User: I have a 74-residue minibinder against a DsrE family protein from Flavihumibacter. How does it sit?

Target: MNKYISTFVLALCLAGTGLKAQVTEPQVKNLQAVKHRVVIQLSSNDTLAWKGLMNNLKNLKEGWGDSVQVKVVAHGNGIQLLMAAKTTQLDNIRKFKAMGIDFVGCENTLREKKISKTEIIPEAGFVKMGVGEIILRQEDGWSYIKSGF

Starting binder: SFYEQLRELLEREYPWLDPRDIRRNVRKVRRRLERAARRGEGDKIIRVLLHFKDGTVLRVTVRPDGNVTVARLR

The two are predicted to dock like this:
Amino acid sequence: MNKYISTFVLALCLAGTGLKAQVTEPQVKNLQAVKHRVVIQLSSNDTLAWKGLMNNLKNLKEGWGDSVQVKVVAHGNGIQLLMAAKTTQLDNIRKFKAMGIDFVGCENTLREKKISKTEIIPEAGFVKMGVGEIILRQEDGWSYIKSGF
Amino acid sequence: SFYEQLRELLEREYPWLDPRDIRRNVRKVRRRLERAARRGEGDKIIRVLLHFKDGTVLRVTVRPDGNVTVARLR
């Protein structure tokens, strides 16, 4: 479909550009303020906790849509959610990443458990210190939720 | 218009911000989006940081699918 921020042909096309005409406004389908920001700590390798996390993410997005911003920080045993060989949730992670949810793994956990970044799904990002990221988000005013145990 | 809707959203959601400072920052968003359109960057995510005199920092994120969000960073 039309993926460009362009609805109008510019009234005065620049010579030689071959571009669409003047765009005075982007094609905007939805304009929202982010009203809720939440950082979710995941430290468990319990697959029931993983299912619970995904259900919470589903409910957050169903209820608040783009007005909620979510970052999931996996550290300790929670890193297994993001490991290609261990995760039971890859389809959900892909879906929620496409909806703007960030999944990040803790690099200190990787080092301590001798896990290579190549074992981590490409959908995940990284932070140097998982608890530090959680602290920084709260200092910036984000709500905090511990997923599961 | 989108820019009028953006101004109204900023005034509604961040009522402590000076309206003149809001208008200045909406013009910054306009210039960045018009530049992106001229460069054919409609398939890219565009992020604009808005700095206000009171120290508030907002980020406007414009996505190719037409979703636009405003998030407070400070």
């Amino acid at each position: 479909m039309n993926k460009y921020i362009s609805t109008f042909v510019l009234a005065l096309c620049l010579a030689g550009t071959g571009l669409k005409a003047q765009v005075t406004e982007p094609q905007v389908k939805n304009l929202q303020a982010v009203k809720h920001r939440v950082v979710i700590q995941l430290s468990s390798n319990d697959t029931l906790a993983w299912k619970g996390l995904m259900n919470n993410l589903k409910n957050l997005k169903e209820g608040w849509g783009d007005s909620v911003q979510v970052k999931v920080v996996a550290h300790g045993n929670g890193i297994q959610l993001l490991m290609a060989a261990k995760t039971t949730q890859l389809d959900n992670i892909r879906k929620f990443k496409a909806m703007g949810i960030d999944f990040v793994g803790c690099e200190n956990t990787l080092r301590e458990k001798k896990i290579s970044k190549t074992e981590i799904i490409p959908e995940a990002g990284f932070v140097k210190m998982g608890v530090g990221e959680i602290i920084l988000r709260q200092e910036d005013g984000w709500s905090y939720i511990k997923s599961g145990f | 218009s989108f820019y009028e809707q953006l101004r109204e959203l900023l005034e509604r959601e961040y009522p402590w911000l000076d309206p003149r400072d809001i208008r200045r920052n909406v013009r910054k968003v306009r210039r960045r989006l018009e530049r992106a359109a001229r460069r054919g960057e409609g398939d890219k995510i565009i992020r604009v940081l808005l700095h206000f005199k009171d120290g508030t920092v907002l980020r406007v994120t414009v996505r190719p699918d037409g979703n636009v969000t405003v998030a407070r960073l400070r």

Reply: All structures and binding effects here are computed, not measured. The binder's third strand pairs with target residues 29 to 34 through backbone hydrogen bonds from G66, V68 and V70. On its first helix, F2, L6 and L9 pack against target L31, and E13 forms a salt bridge with target K35. Its second helix touches target V23 and P26.

User: Quick sanity check on E13M/N67P: gain, loss or wash?

Reply: A predicted loss, with no reliable pose. Methionine cannot replace E13's salt bridge to target K35, and proline may distort the pairing strand where N67 grazed target N30 and D66. Either could be responsible.

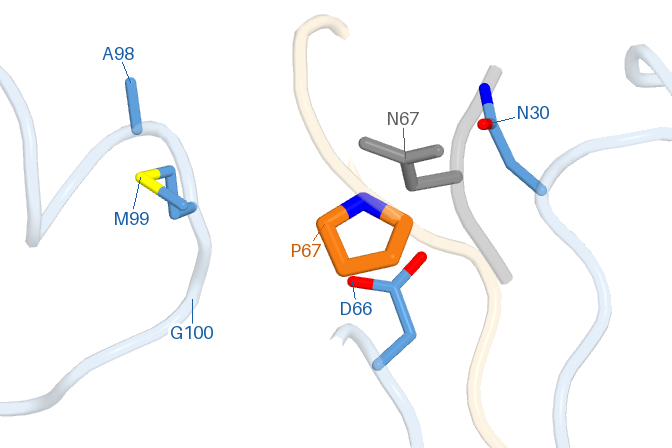
N67P near target N30, D66 and M99, with the old side chain gray, the new one orange and the target blue. Throughout, dashed lines are the polar contacts of just the one model drawn; the text counts only contacts that most of the models share.

User: Is V62R predicted to bind less well than the parent?

Reply: No, about as well. Neither valine nor arginine at this second-strand position keeps steady contact with the target.

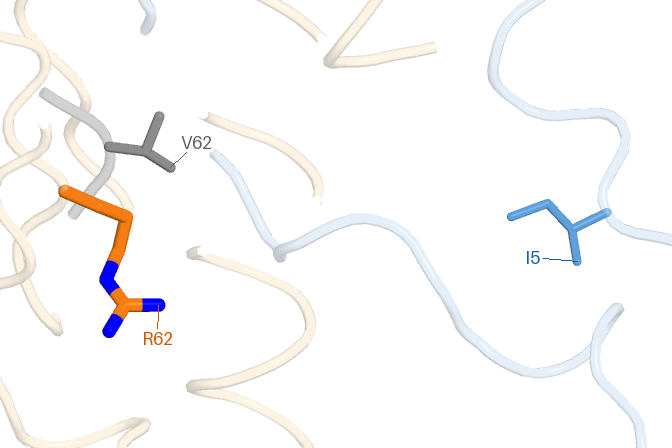
V62R with target I5.

User: Classify Q5L/R74N: affinity-enhancing, affinity-reducing or neutral?

Reply: Neutral, as modelled. Binder position 5 only brushes target L31 either way. The terminal R74 had no stable contact, and asparagine merely grazes target R37 and D140.

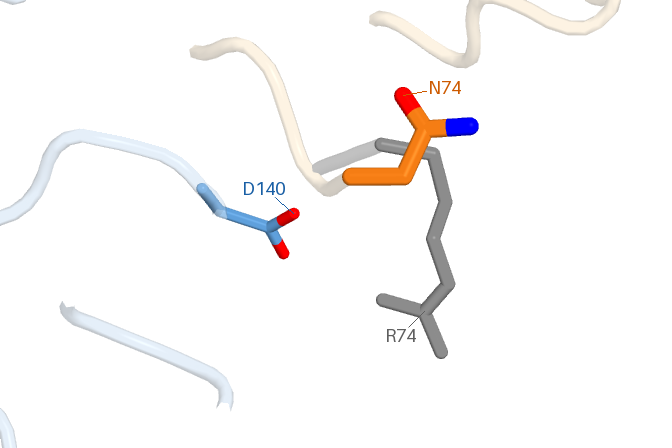
R74N near target D140, with the old binder laid onto the new pose.

User: Should V68S be avoided?

Reply: Not necessarily; it's predicted to be neutral. Serine gives up valine's packing on target V28 and L31 but keeps the backbone hydrogen bonds to N30 and Q32. That suggests the backbone matters most here.

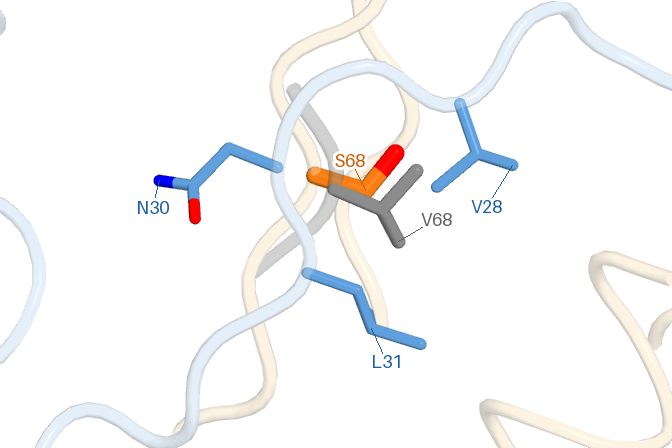
V68S beside target V28, N30 and L31.

User: Would I regret ordering N67H?

Reply: No, predicted binding improves, so it becomes the parent. Asparagine hardly touched target N30 and D66, whereas histidine packs on both and hydrogen-bonds to D66. Its larger, polar ring seems to fit this spot. Binder R63 also gains a hydrogen bond to the backbone of target A98.

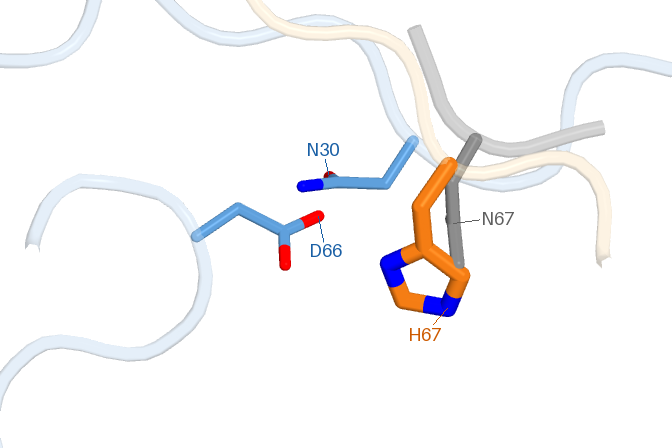
N67H beside target N30 and D66.

User: Gain, loss or no change from S1G/D65F?

Reply: A computed loss. Binder position 1 still skims target E25, while position 65 still skims K29 but leaves A98. Elsewhere, binder R63 and R72 lose their hydrogen bonds to target A98 and R37, and H67 stops packing on N30. A bulky phenylalanine might unsettle the loop before the pairing strand, but its effect isn't isolated.

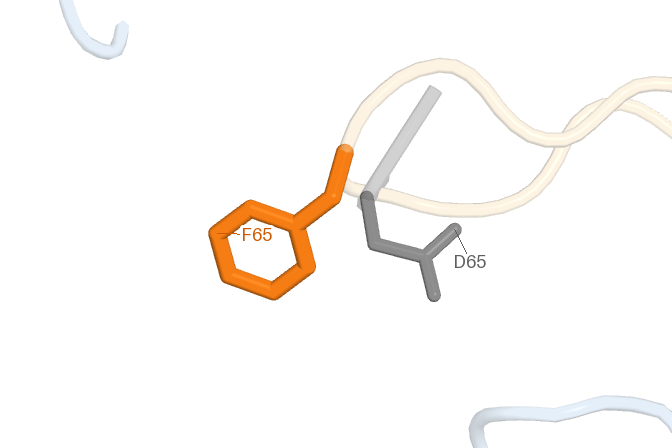
D65F, with the old binder laid onto the new pose and no target residue close enough to draw.

User: Quick check on S1Q/H67T/T69L: gain, loss or wash?

Reply: A predicted loss. The shorter threonine loses H67's packing and its hydrogen bond to target D66, a plausible cause among several. L69 trades target V34 for Q32 while keeping D66, Q1 only grazes target E25, and binder L6 comes off target L31.

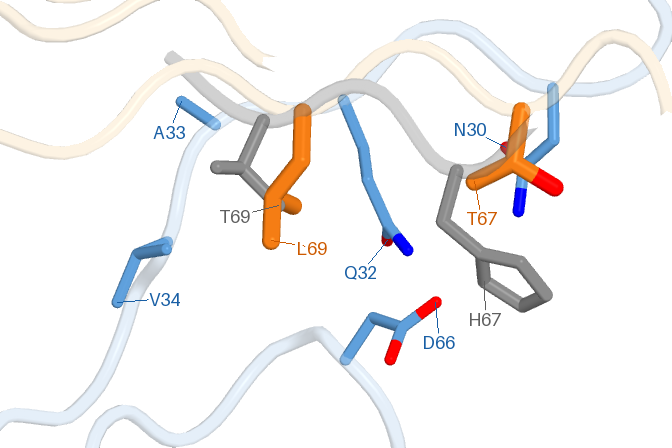
H67T and T69L with target N30, Q32, V34 and D66.

User: Does E13K bind less well than the parent?

Reply: Yes, far less well in the prediction, with no dependable pose. Glutamate packed on target A33 and paired with K35. Lysine removes that salt bridge and would bring two positive charges together.

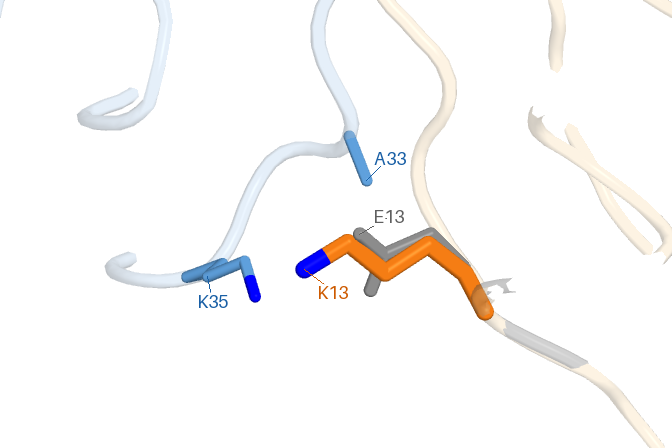
E13K near target A33 and K35, laid onto the earlier design's pose.

User: How would you classify E34N/I45T/V62R?

Reply: Affinity-enhancing, as modelled, and all three carry forward. Binder position 34 still only brushes target T24, and positions 45 and 62 make no steady contact. Elsewhere, binder R63 gains a salt bridge to target D66 and a hydrogen bond to M99's backbone, while Y3 gains packing on target P26 and L33 loses it. V62R alone was neutral earlier, and the substituted residues' own contacts don't explain the gain.

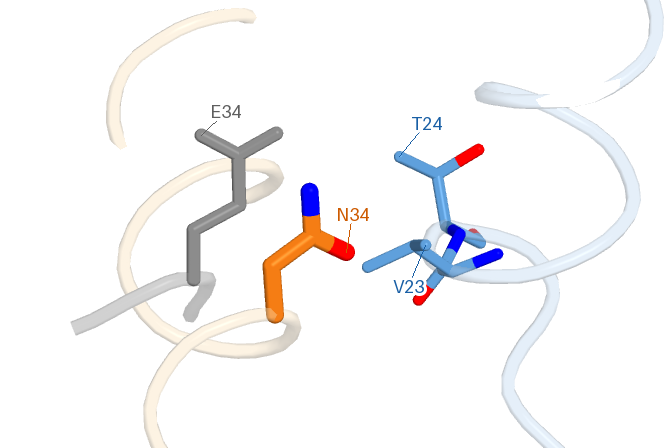
E34N near target V23 and T24.

User: Should I avoid A71P/R72K?

Reply: Yes, predicted binding drops sharply, and no convincing pose remains. A71 packed on target V34, and R72 made a backbone hydrogen bond with target R37. Proline at 71 may disrupt the neighboring strand pairing, though the lysine could contribute.

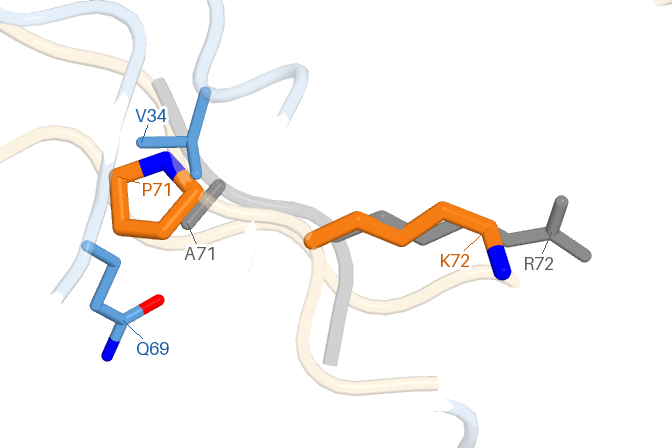
A71P and R72K near target V34 and Q69, laid onto the earlier design's pose.

User: Is H67N something I'd regret ordering?

Reply: Probably; predicted binding gets much worse. Asparagine still hydrogen-bonds to target D66 but no longer packs on it or N30. Binder R63 also loses its contacts with target D66 and M99. The hydrogen bond alone seems insufficient, and the ring may help hold R63 in place.

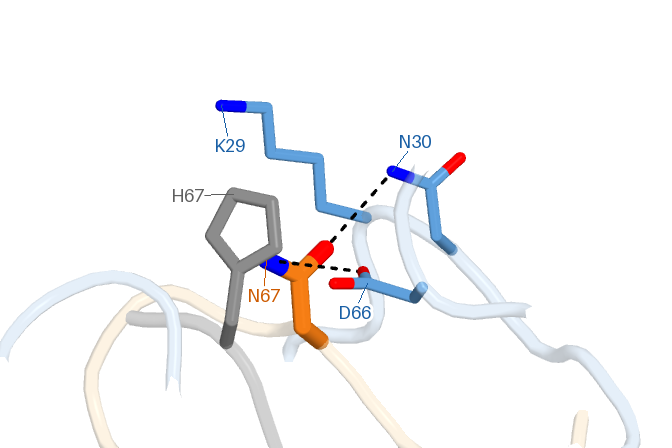
H67N beside target K29, N30 and D66.

User: Gain, loss or no change from E13P?

Reply: A large predicted loss, without a trustworthy pose. Proline cannot pair with target K35 and may disturb the first helix beside target A33. Methionine, lysine and proline all lack glutamate's negative charge, which suggests that charge matters.

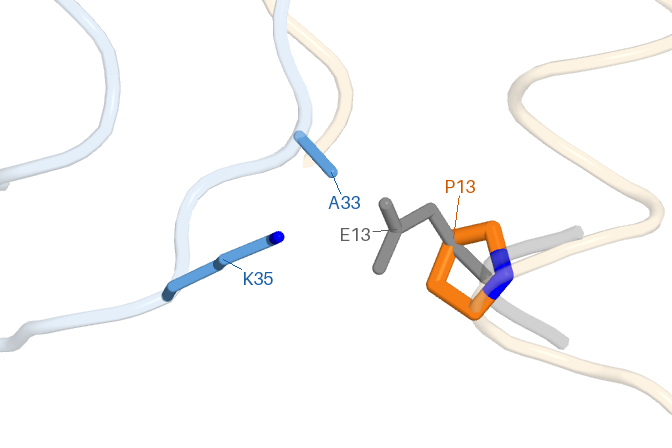
E13P near target A33 and K35, laid onto the earlier design's pose.

User: Sanity check on R72P: gain, loss or wash?

Reply: A large predicted gain, making this the parent. Proline packs on target R37, and binder R74 now makes the backbone hydrogen bond to it in R72's place. Binder L9 also gains packing on target A33. Proline may stiffen the strand's end in a useful shape, and losing a positive charge beside R37 could help.

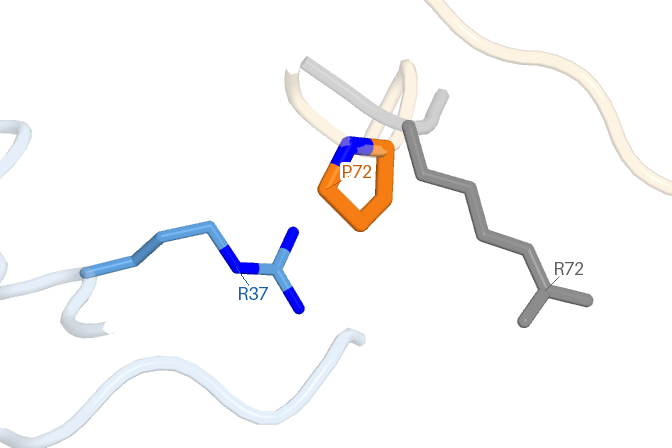
R72P beside target R37.

User: Is Q5K/L6M expected to bind less well than the parent?

Reply: No, it's expected to bind better, and both substitutions stay. K5 just grazes target L31, and M6 packs on it as leucine did. Binder S1, Y3 and R30 gain packing, a backbone hydrogen bond and a salt bridge, respectively, with target E25. Meanwhile binder F2 leaves target L31, and G66 loses its bond to N30. Flexible methionine may let the helix resettle, but neither substitution can be credited alone.

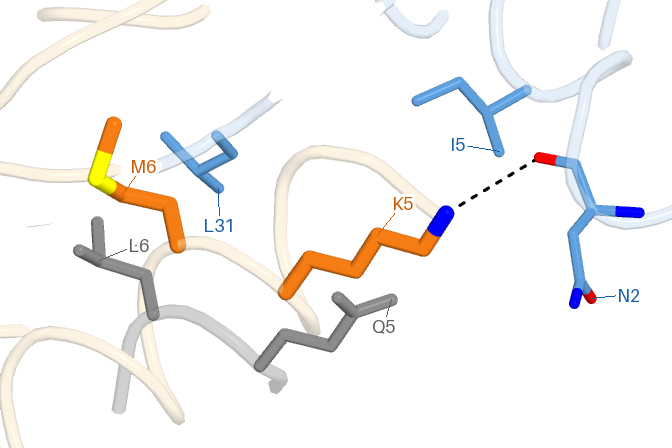
Q5K and L6M with target N2, I5 and L31.

User: Classify S1W/R63H/D65E: enhancing, reducing or neutral?

Reply: Strongly affinity-reducing, by prediction. W1 still packs on target E25, and E65 adds a backbone hydrogen bond with target K29. But H63 only skims target A98 and G100, losing arginine's salt bridge to D66 and its bonds to the A98 and M99 backbone. Histidine's shorter reach and usual lack of charge are the likeliest explanation, though three residues change.

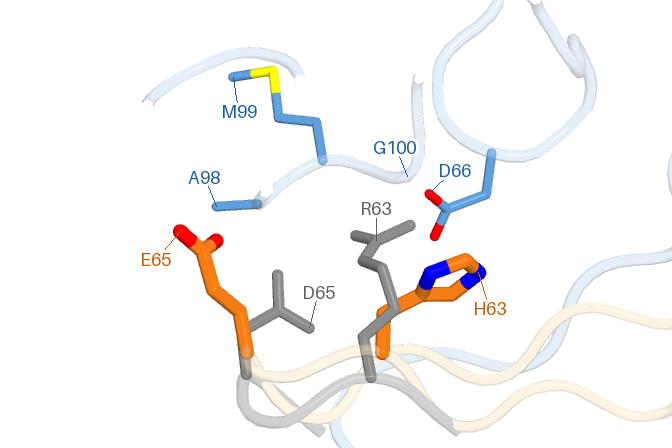
R63H and D65E with target D66, A98, M99 and G100.

User: Should N34R/H67N be avoided?

Reply: Yes, computed binding falls steeply. In this parent, N34 packs on target T24 and P26 and hydrogen-bonds to T24's backbone; arginine keeps only P26. N67 loses histidine's packing and its bond to target D66. Binder S1 and Y3 also lose contacts with target E25, and R63 its bond to M99. H67N alone was already very costly, so N34R's share is unclear.

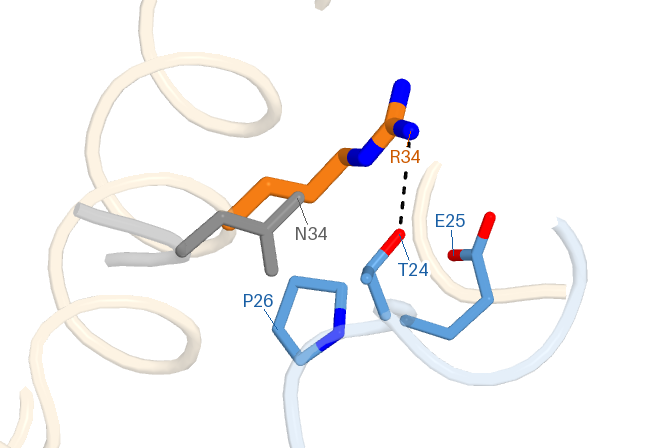
N34R near target T24, E25 and P26.

User: Which design comes out best, and what does this target want?

Reply: The best carries Q5K/L6M/E34N/I45T/V62R/N67H/R72P. It has a confidently modelled interface and is predicted to bind far better than the start.

Final binder: SFYEKMRELLEREYPWLDPRDIRRNVRKVRRRLNRAARRGEGDKTIRVLLHFKDGTVLRVTRRPDGHVTVAPLR

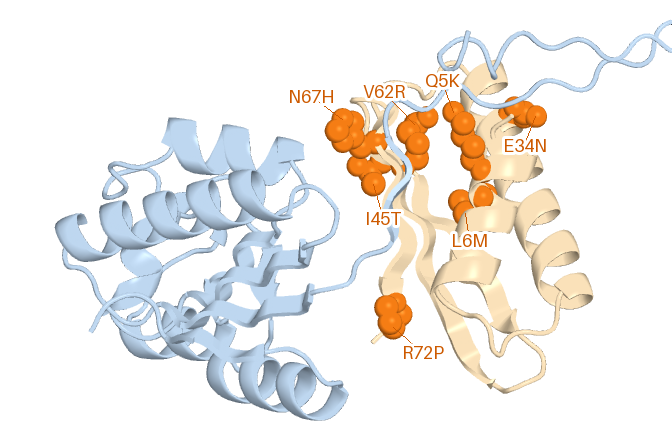
The final complex, with the target pale blue, the binder pale orange and side chains that differ from the start as orange spheres.

The predictions favor a binder strand paired with target residues 29 to 34, where position 68 tolerates serine as well as valine. They favor glutamate at binder 13 for target K35, histidine at 67 for N30 and D66, and proline at 72 against R37. With less certainty, they favor arginine at 63 to reach target D66, A98 and M99. The best design also keeps hydrophobic residues at 6 and 9 against target L31.

They argue against lysine or proline at binder 13 and against returning 67 to asparagine. Proline at 67 or 71 is suspect too, though each appears only alongside another substitution.